Q: The target is the 50S ribosomal protein L7ae-like protein from Bacillales: MSYEKVFQANKTIIGTKQTVKAIPKNLVKEIFVALDADDRVIQPAIQTAKEHKVKITFVESKKELGKAVGLSVAAAVVALAV

The starting antibody Fv, with heavy (HC) and light (LC) chains each numbered sequentially, is: VH: QVQLQQSGPELVKPGASVKMSCKASGYTFNWHFIGWVKQRTGQGLEWIGEIFPYIGLVYYNEKFKDKATLTADKSSNTAYMQLSSLTSEDSAVYFCARIVEEDDVRKWYWGQGTTVTVSS VL: DIELTQSPASLSASVGETVTITCRASGNVYDYVAWYQQKQGKSPQLLVYKASTLADGVPSRFSGSGSGTQYSLKINSLQPEDFGSYYCQHSEDPFSTTFGGGTKLEIK

Predicted structure:
Amino acid sequence: MSYEKVFQANKTIIGTKQTVKAIPKNLVKEIFVALDADDRVIQPAIQTAKEHKVKITFVESKKELGKAVGLSVAAAVVALAV
Amino acid sequence: QVQLQQSGPELVKPGASVKMSCKASGYTFNWHFIGWVKQRTGQGLEWIGEIFPYIGLVYYNEKFKDKATLTADKSSNTAYMQLSSLTSEDSAVYFCARIVEEDDVRKWYWGQGTTVTVSS
Amino acid sequence: DIELTQSPASLSASVGETVTITCRASGNVYDYVAWYQQKQGKSPQLLVYKASTLADGVPSRFSGSGSGTQYSLKINSLQPEDFGSYYCQHSEDPFSTTFGGGTKLEIK
């Protein structure tokens, strides 16, 4: 279910660094965070999203999250753009 | 069987603190928010806050941020709420609820409530 | 912040009557409205979610409707077990969680 929303999204931002930069610019409406990803990788996105009141949706698998955005590799964080 | 079992009634004095528990069974505790709600006698429902136990992510209603502290213990599948500096205004039933979310639709499934009575 | 205004605050009705409870939001809530029933001394129970979808096991005499800022719960042919309190809720995410003030439905 949660992967379907990412798969159907028109505009996405992939990765923690890009997501953290985009959130303060009001470019992000929601982020998706894989719980099997390394905590050090996901925590900066989680903290920034909470501070800016951006919705955080957790998913089980970084492999499946990567597939949802058309990657052959895992994605720990995917943001849905405004 | 999904169940939220809340701790028993509390009779406490003004100025004290109280910590109540919400023990979950029958689902993956870590993967659902647990919400907390206050209801004074004959009154409506007030959202206090919620916690995502897997990583300890907490959101508070601004009204309660200095009153309530939400924690979770993953190993015991138990969420906790502590209320500090109790006054008679804190006498209420406190509910926990499992929040099941799909496609931004959030469904709440409630525990039985814990009654807190603050009296001198 | 969204505020929900429920009306009426209390309502007396007889078994067999049809009643409607309303919930007005201070801004558009995009159908993210749920309805809960609370019988005296008990915890709330989910009746309707996403404005109009009945929860599992809820009798079809309950129906939800509305859009935008105006939402309603209708109870057709009231039964004795329907008396209690009803709350609308908006909860799209943790930042938006709020409850209406409630409607107490009593036997006339």

A: All structures and binding outcomes here come from computation, not measurement.

Q: LC Glu92, in CDR-L3, makes a backbone hydrogen bond to target Lys55. What would you expect p.Glu92Tyr to do to binding?

A: Probably strengthen it. Tyrosine keeps the bond and also packs against that lysine, plausibly along its nonpolar stem. This variant becomes the baseline.

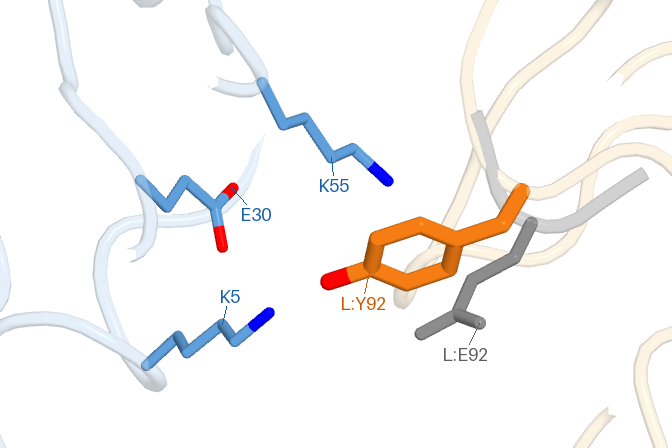
LC p.Glu92Tyr near target Lys5, Glu30 and Lys55, with the old side chain gray, the new orange and the target blue. In every panel, a dashed line is a polar contact in that particular model; the text counts only contacts that most of the models share.

Q: HC Asp103, in CDR-H3, grazes target Ser2. Does p.Asp103Gly damage the interface?

A: Yes, binding likely suffers, so the baseline stays. Glycine only brushes target Lys55, and HC Glu101 loses its salt bridge to that lysine, perhaps because the loop loosens.

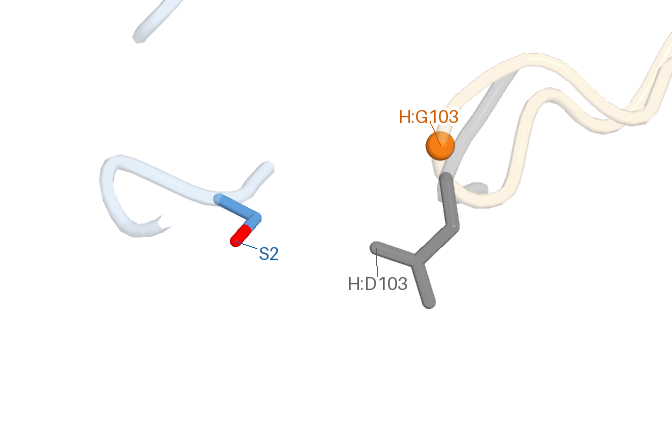
HC p.Asp103Gly near target Ser2.

Q: HC Asp104 forms salt bridges with target Lys5 and Lys55, close to the like-charged Glu30, while LC Phe95 rests on target Lys53. Do HC p.Asp104Tyr and LC p.Phe95Tyr make a weaker binder?

A: Yes, much weaker by prediction. Both tyrosines pack on lysines, but the Asp104 bridges vanish and LC Tyr92 leaves target Lys55. HC Asp103 picks up target Lys5, apparently too little compensation, though neither replacement is isolated.

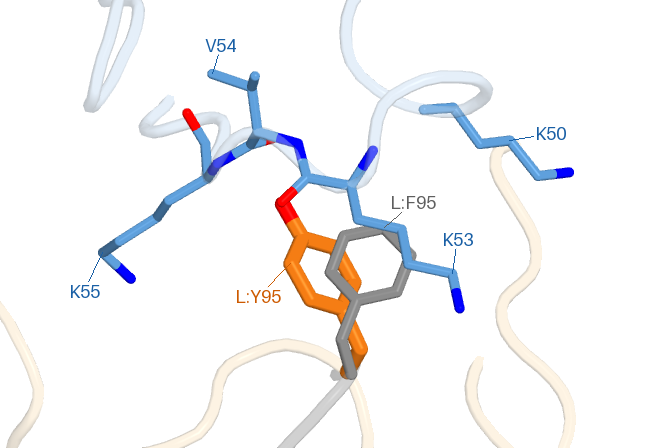
LC p.Phe95Tyr near target Lys50, Lys53, Val54 and Lys55.

Q: HC Val58, in CDR-H2, makes a backbone hydrogen bond to target Lys50, and LC Tyr92 bonds and packs with target Lys55. What should HC p.Val58Ala with LC p.Tyr92Glu do?

A: Probably weaken binding greatly. Alanine keeps its bond, but glutamate hardly reaches the lysine, and HC Tyr59 and LC Asp93 lose their packing. Undoing the earlier gain likely explains part of the drop.

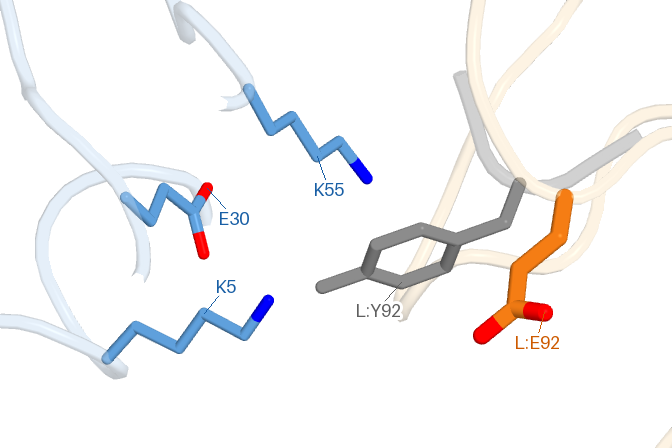
LC p.Tyr92Glu near target Lys5, Glu30 and Lys55.

Q: HC Tyr59 lies against target Lys50, and LC Asp93 against target Lys55. Do HC p.Tyr59Met and LC p.Asp93Asn harm the interface?

A: Yes, binding likely suffers badly. Methionine still meets its lysine, while asparagine makes only glancing contact. Losing a flat ring, a favorable negative charge or both could be responsible.

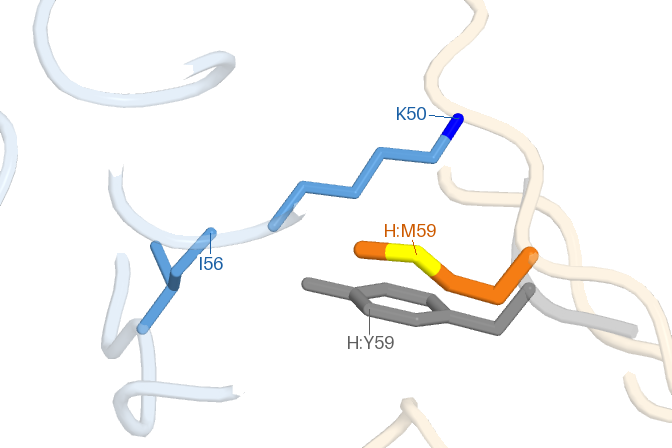
HC p.Tyr59Met near target Lys50 and Ile56.

Q: HC Asp103 skims target Ser2, and LC Tyr92 holds target Lys55. Is the binder weaker with HC p.Asp103Gly and LC p.Tyr92Phe?

A: Yes, far weaker in the model. Glycine has no stable contact, and the HC Glu101 bridge disappears again. The drop exceeds that with glycine alone, hinting that the tyrosine hydroxyl matters, but phenylalanine keeps the same contacts, so they cannot explain it.

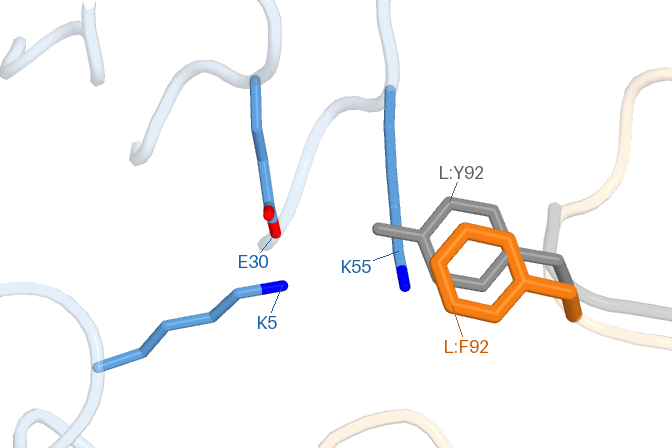
LC p.Tyr92Phe near target Lys5, Glu30 and Lys55.

Q: HC Tyr54 packs on target Leu35 and hydrogen-bonds to its backbone, and HC Glu101 pairs with target Lys55. What do you expect from HC p.Tyr54Val with p.Glu101Trp?

A: Probably much weaker binding. No reliable docking arrangement emerges. Valine's side chain cannot hydrogen-bond and tryptophan cannot form a salt bridge, so two anchors may go at once.

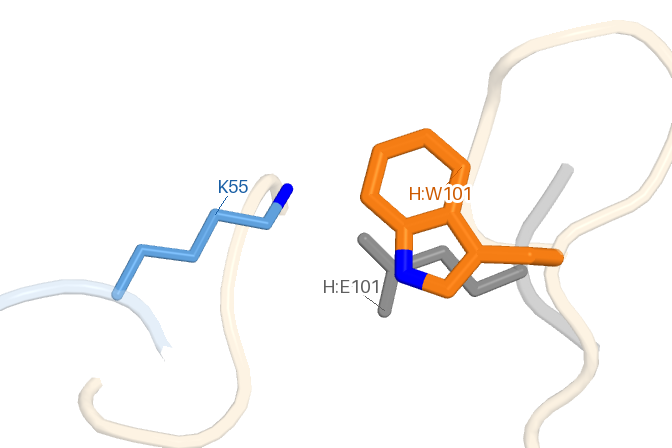
HC p.Glu101Trp near target Lys55, with the variant overlaid on the earlier pose.

Q: HC Trp31, in CDR-H1, covers target Met1, Leu35 and Glu60, while LC Phe95 touches target Lys53. Do HC p.Trp31Asn and LC p.Phe95Glu hurt the interface?

A: Yes, binding likely suffers. Asparagine loses target Glu60, and glutamate merely grazes target Lys50 and Lys53. An opposite charge without a salt bridge may be poor exchange for ring packing, though either replacement could contribute.

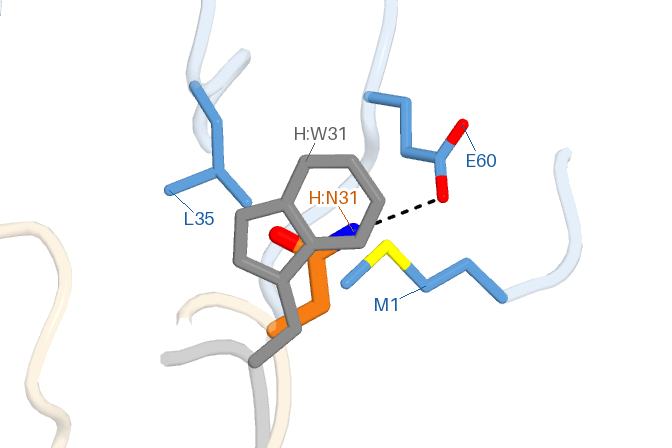
HC p.Trp31Asn near target Met1, Leu35 and Glu60.

Q: HC Leu57 sits against target Ile46, Lys50 and Phe58. Does p.Leu57Arg make a weaker binder?

A: Yes, a far weaker one is predicted, and the model cannot place it with confidence. Arginine presumably brings positive charge into a greasy patch already bordered by a lysine.

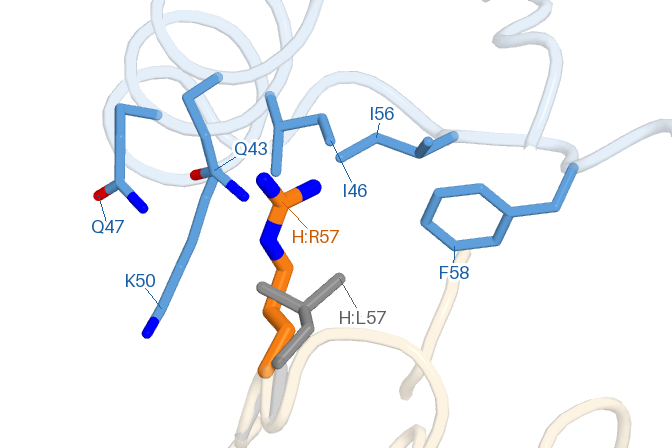
HC p.Leu57Arg, overlaid on the earlier pose, near target Ile46, Lys50 and Phe58.

Q: Neither HC Glu102 nor LC Pro94 contacts the target consistently. What should HC p.Glu102Thr with LC p.Pro94Gln do?

A: Probably strengthen binding, and both enter the baseline. Threonine makes no lasting contact, but glutamine hydrogen-bonds to the backbone of target Ile56. HC Phe33 also gains packing on target Phe58, and LC Phe95 on target Val54. The new bond is a plausible cause, though the pair shares the credit.

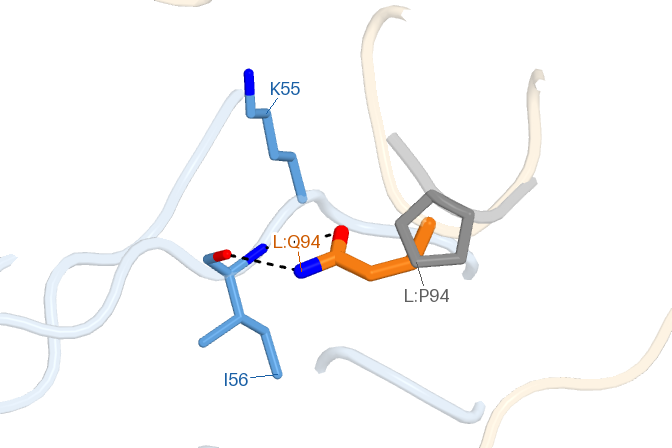
LC p.Pro94Gln near target Lys55 and Ile56.

Q: HC Tyr59 leans on target Lys50. Does p.Tyr59Asp damage the interface?

A: Yes, binding likely suffers severely. Aspartate scarcely reaches the lysine, although LC Gln94 and Phe95 gain packing on target Ile56. Together with the methionine variant, this suggests that a broad ring suits the site better than an opposite charge or flexible chain.

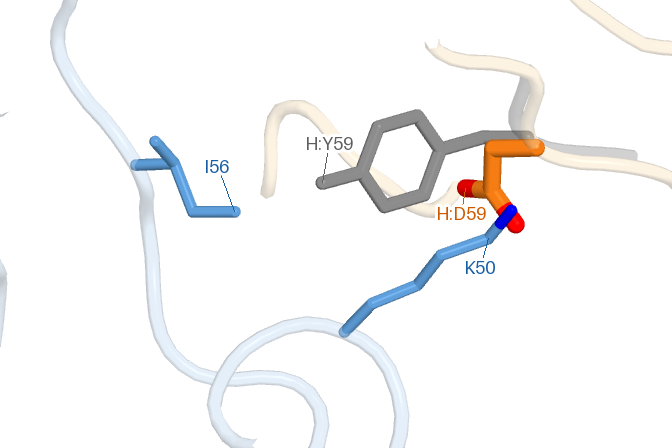
HC p.Tyr59Asp near target Lys50 and Ile56.

Q: HC Leu57 contacts target Ile46 and Phe58, and LC Gln94 bonds to target Ile56. Do HC p.Leu57Ala and LC p.Gln94Leu weaken the binder?

A: Yes, greatly, according to a prediction that yields no dependable pose. Alanine may leave a hydrophobic gap, and leucine cannot supply a side-chain hydrogen bond.

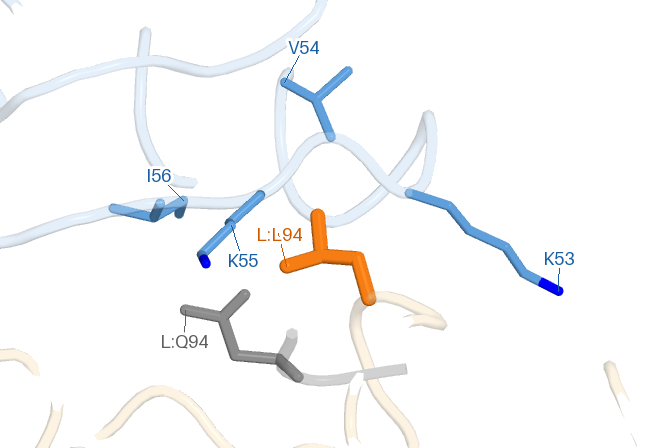
LC p.Gln94Leu, overlaid on the earlier pose, near target Lys53, Val54, Lys55 and Ile56.

Q: HC Phe33 and Ile55 both press on target Phe58. What would HC p.Phe33Leu with p.Ile55Val do?

A: Probably weaken binding sharply. Valine keeps its contact, but leucine has no steady partner. Shrinking both side chains likely leaves the target's ring poorly covered.

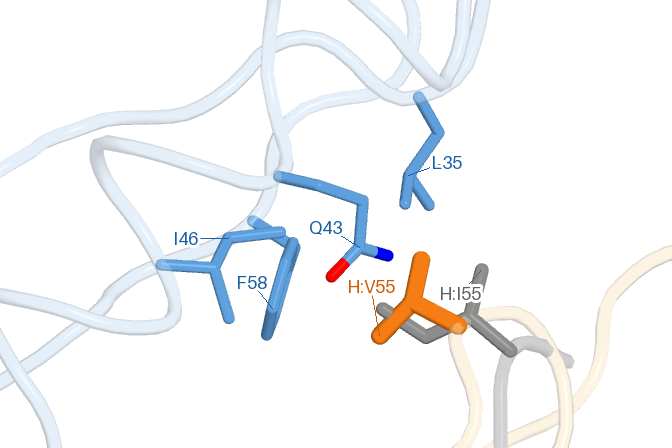
HC p.Ile55Val near target Leu35, Gln43, Ile46 and Phe58.

Q: HC Tyr54 rests on target Leu35, and HC Glu101 bridges to target Lys55. Do HC p.Tyr54Arg and p.Glu101Tyr harm the interface?

A: Yes, binding likely suffers heavily. The antibody docks differently: arginine pairs with target Asp39 and bonds to the Leu35 and Ala37 backbones, while tyrosine meets target Glu60, Ser61 and Glu64. These contacts apparently cannot repay the loss of the original arrangement.

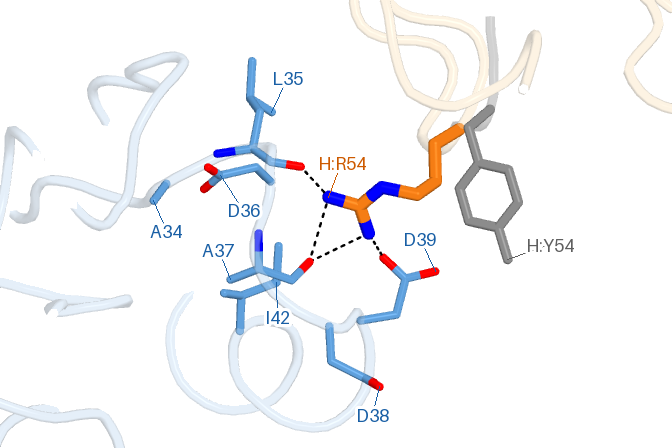
HC p.Tyr54Arg near target Leu35, Ala37 and Asp39, with the old binder overlaid on the new pose.

Q: HC Phe52 touches target Leu35 and Phe58, and HC Ile55 shares the latter. Is the binder weaker with HC p.Phe52Trp and p.Ile55Leu?

A: Yes, predicted to be much weaker. Tryptophan keeps both contacts, but leucine and HC Leu57 lose target Phe58, and HC Tyr54 loses target Leu35. Altered side-chain shapes may disturb a closely fitted cluster.

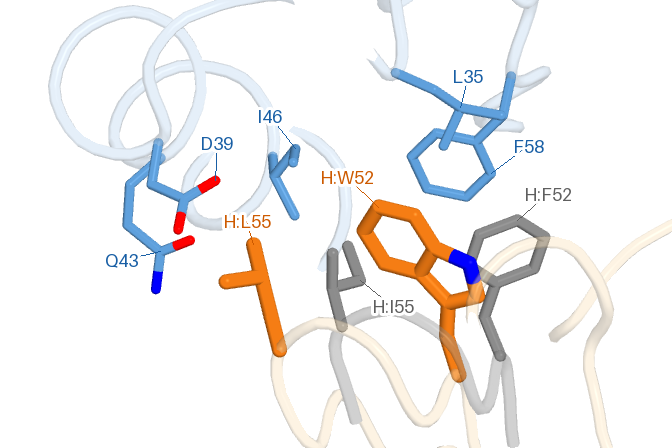
HC p.Phe52Trp and p.Ile55Leu near target Leu35, Asp39, Gln43, Ile46 and Phe58.

Q: HC Tyr54 packs on target Leu35, and LC Tyr92 engages target Lys55. What do you expect of HC p.Tyr54Met with LC p.Tyr92Asp?

A: Probably weaker binding. Methionine retains its contact, but aspartate finds no regular partner, and the heavy chain's hydrophobic contacts reshuffle. Like glutamate, aspartate seems a poor substitute for the ring at LC 92, though methionine may contribute.

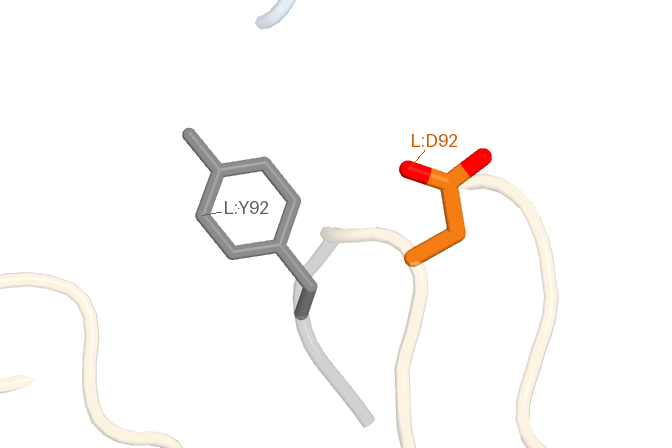
LC p.Tyr92Asp, with the old binder overlaid on the new pose and no target residue close enough to draw.

Q: HC Trp31 lies on target Leu35 and Glu60, and HC Ile55 on target Phe58. Do HC p.Trp31His and p.Ile55Tyr damage the interface?

A: No, they likely benefit binding, and both join the baseline. Histidine keeps target Leu35 and hydrogen-bonds to Glu60, while tyrosine spans target Leu35, Ile42, Ile46 and Phe58. HC Tyr54 also regains its bond to the target backbone. Fuller hydrophobic coverage and better polar pairing could both help.

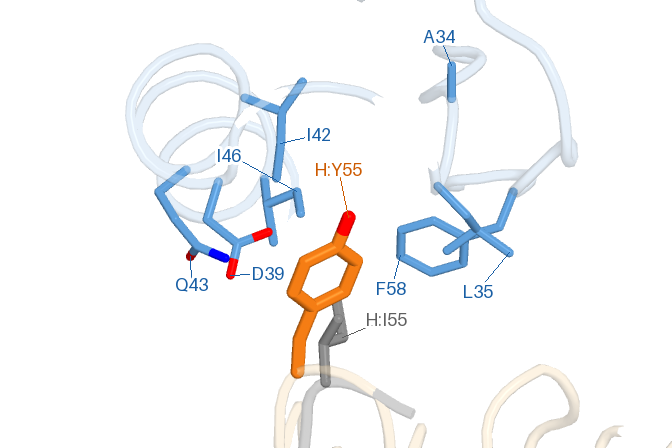
HC p.Ile55Tyr near target Leu35, Ile42, Ile46 and Phe58.

Q: HC His31 packs on target Leu35 and bonds to Glu60, while HC Leu57 contacts target Ile46 and Phe58. Do HC p.His31Met and p.Leu57Ile make a weaker binder?

A: Yes, weaker by prediction. Methionine touches both partners without the hydrogen bond, and isoleucine loses target Phe58, perhaps because it branches nearer the backbone. Either loss could matter.

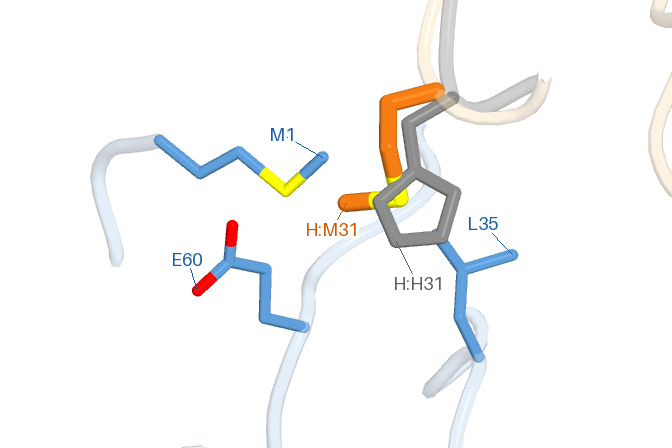
HC p.His31Met near target Met1, Leu35 and Glu60.

Q: Which design is best overall?

A: The baseline carrying HC p.Trp31His, p.Ile55Tyr and p.Glu102Thr with LC p.Glu92Tyr and p.Pro94Gln. It has a confidently modelled interface and is predicted to bind far better than the start.

Its sequence is: VH: QVQLQQSGPELVKPGASVKMSCKASGYTFNHHFIGWVKQRTGQGLEWIGEIFPYYGLVYYNEKFKDKATLTADKSSNTAYMQLSSLTSEDSAVYFCARIVETDDVRKWYWGQGTTVTVSS VL: DIELTQSPASLSASVGETVTITCRASGNVYDYVAWYQQKQGKSPQLLVYKASTLADGVPSRFSGSGSGTQYSLKINSLQPEDFGSYYCQHSYDQFSTTFGGGTKLEIK

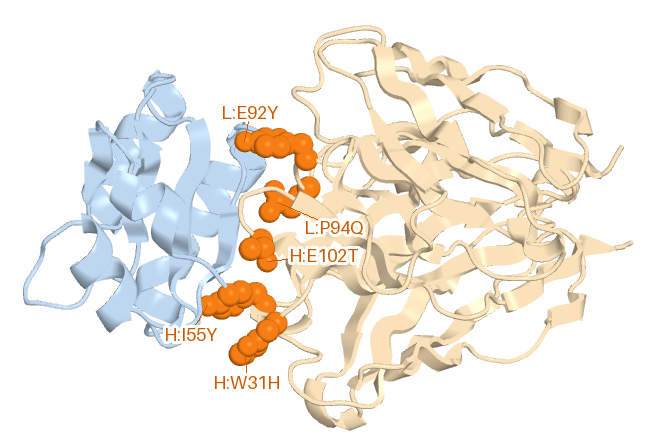
The whole final complex, target pale blue and binder pale orange, with side chains that differ from the start as orange spheres.

Q: What does this target want from a binder?

A: The predictions favor close coverage of target Leu35, Ile42, Ile46 and Phe58, using aromatic rings at HC 33, 52, 54 and 55 and leucine at HC 57. Around that patch, they favor hydrogen bonds from HC His31 to target Glu60, and from HC Tyr54 and LC Gln94 to the target backbone.

The target's lysines appear to need two kinds of partner. HC Glu101 and Asp104 supply salt bridges, with Asp103 possibly steadying their loop. HC Tyr59, LC Tyr92 and LC Phe95 lay rings against target Lys50, Lys55 and Lys53 respectively, and LC Asp93 also flanks target Lys55.

The predictions argue against trading those rings for acids, putting arginine at HC 57 or glycine at HC 103, and shrinking the hydrophobic cluster. Since most replacements come in pairs, the firmest single-position preferences are LC Tyr92, HC Leu57, HC Tyr59 and HC Asp103.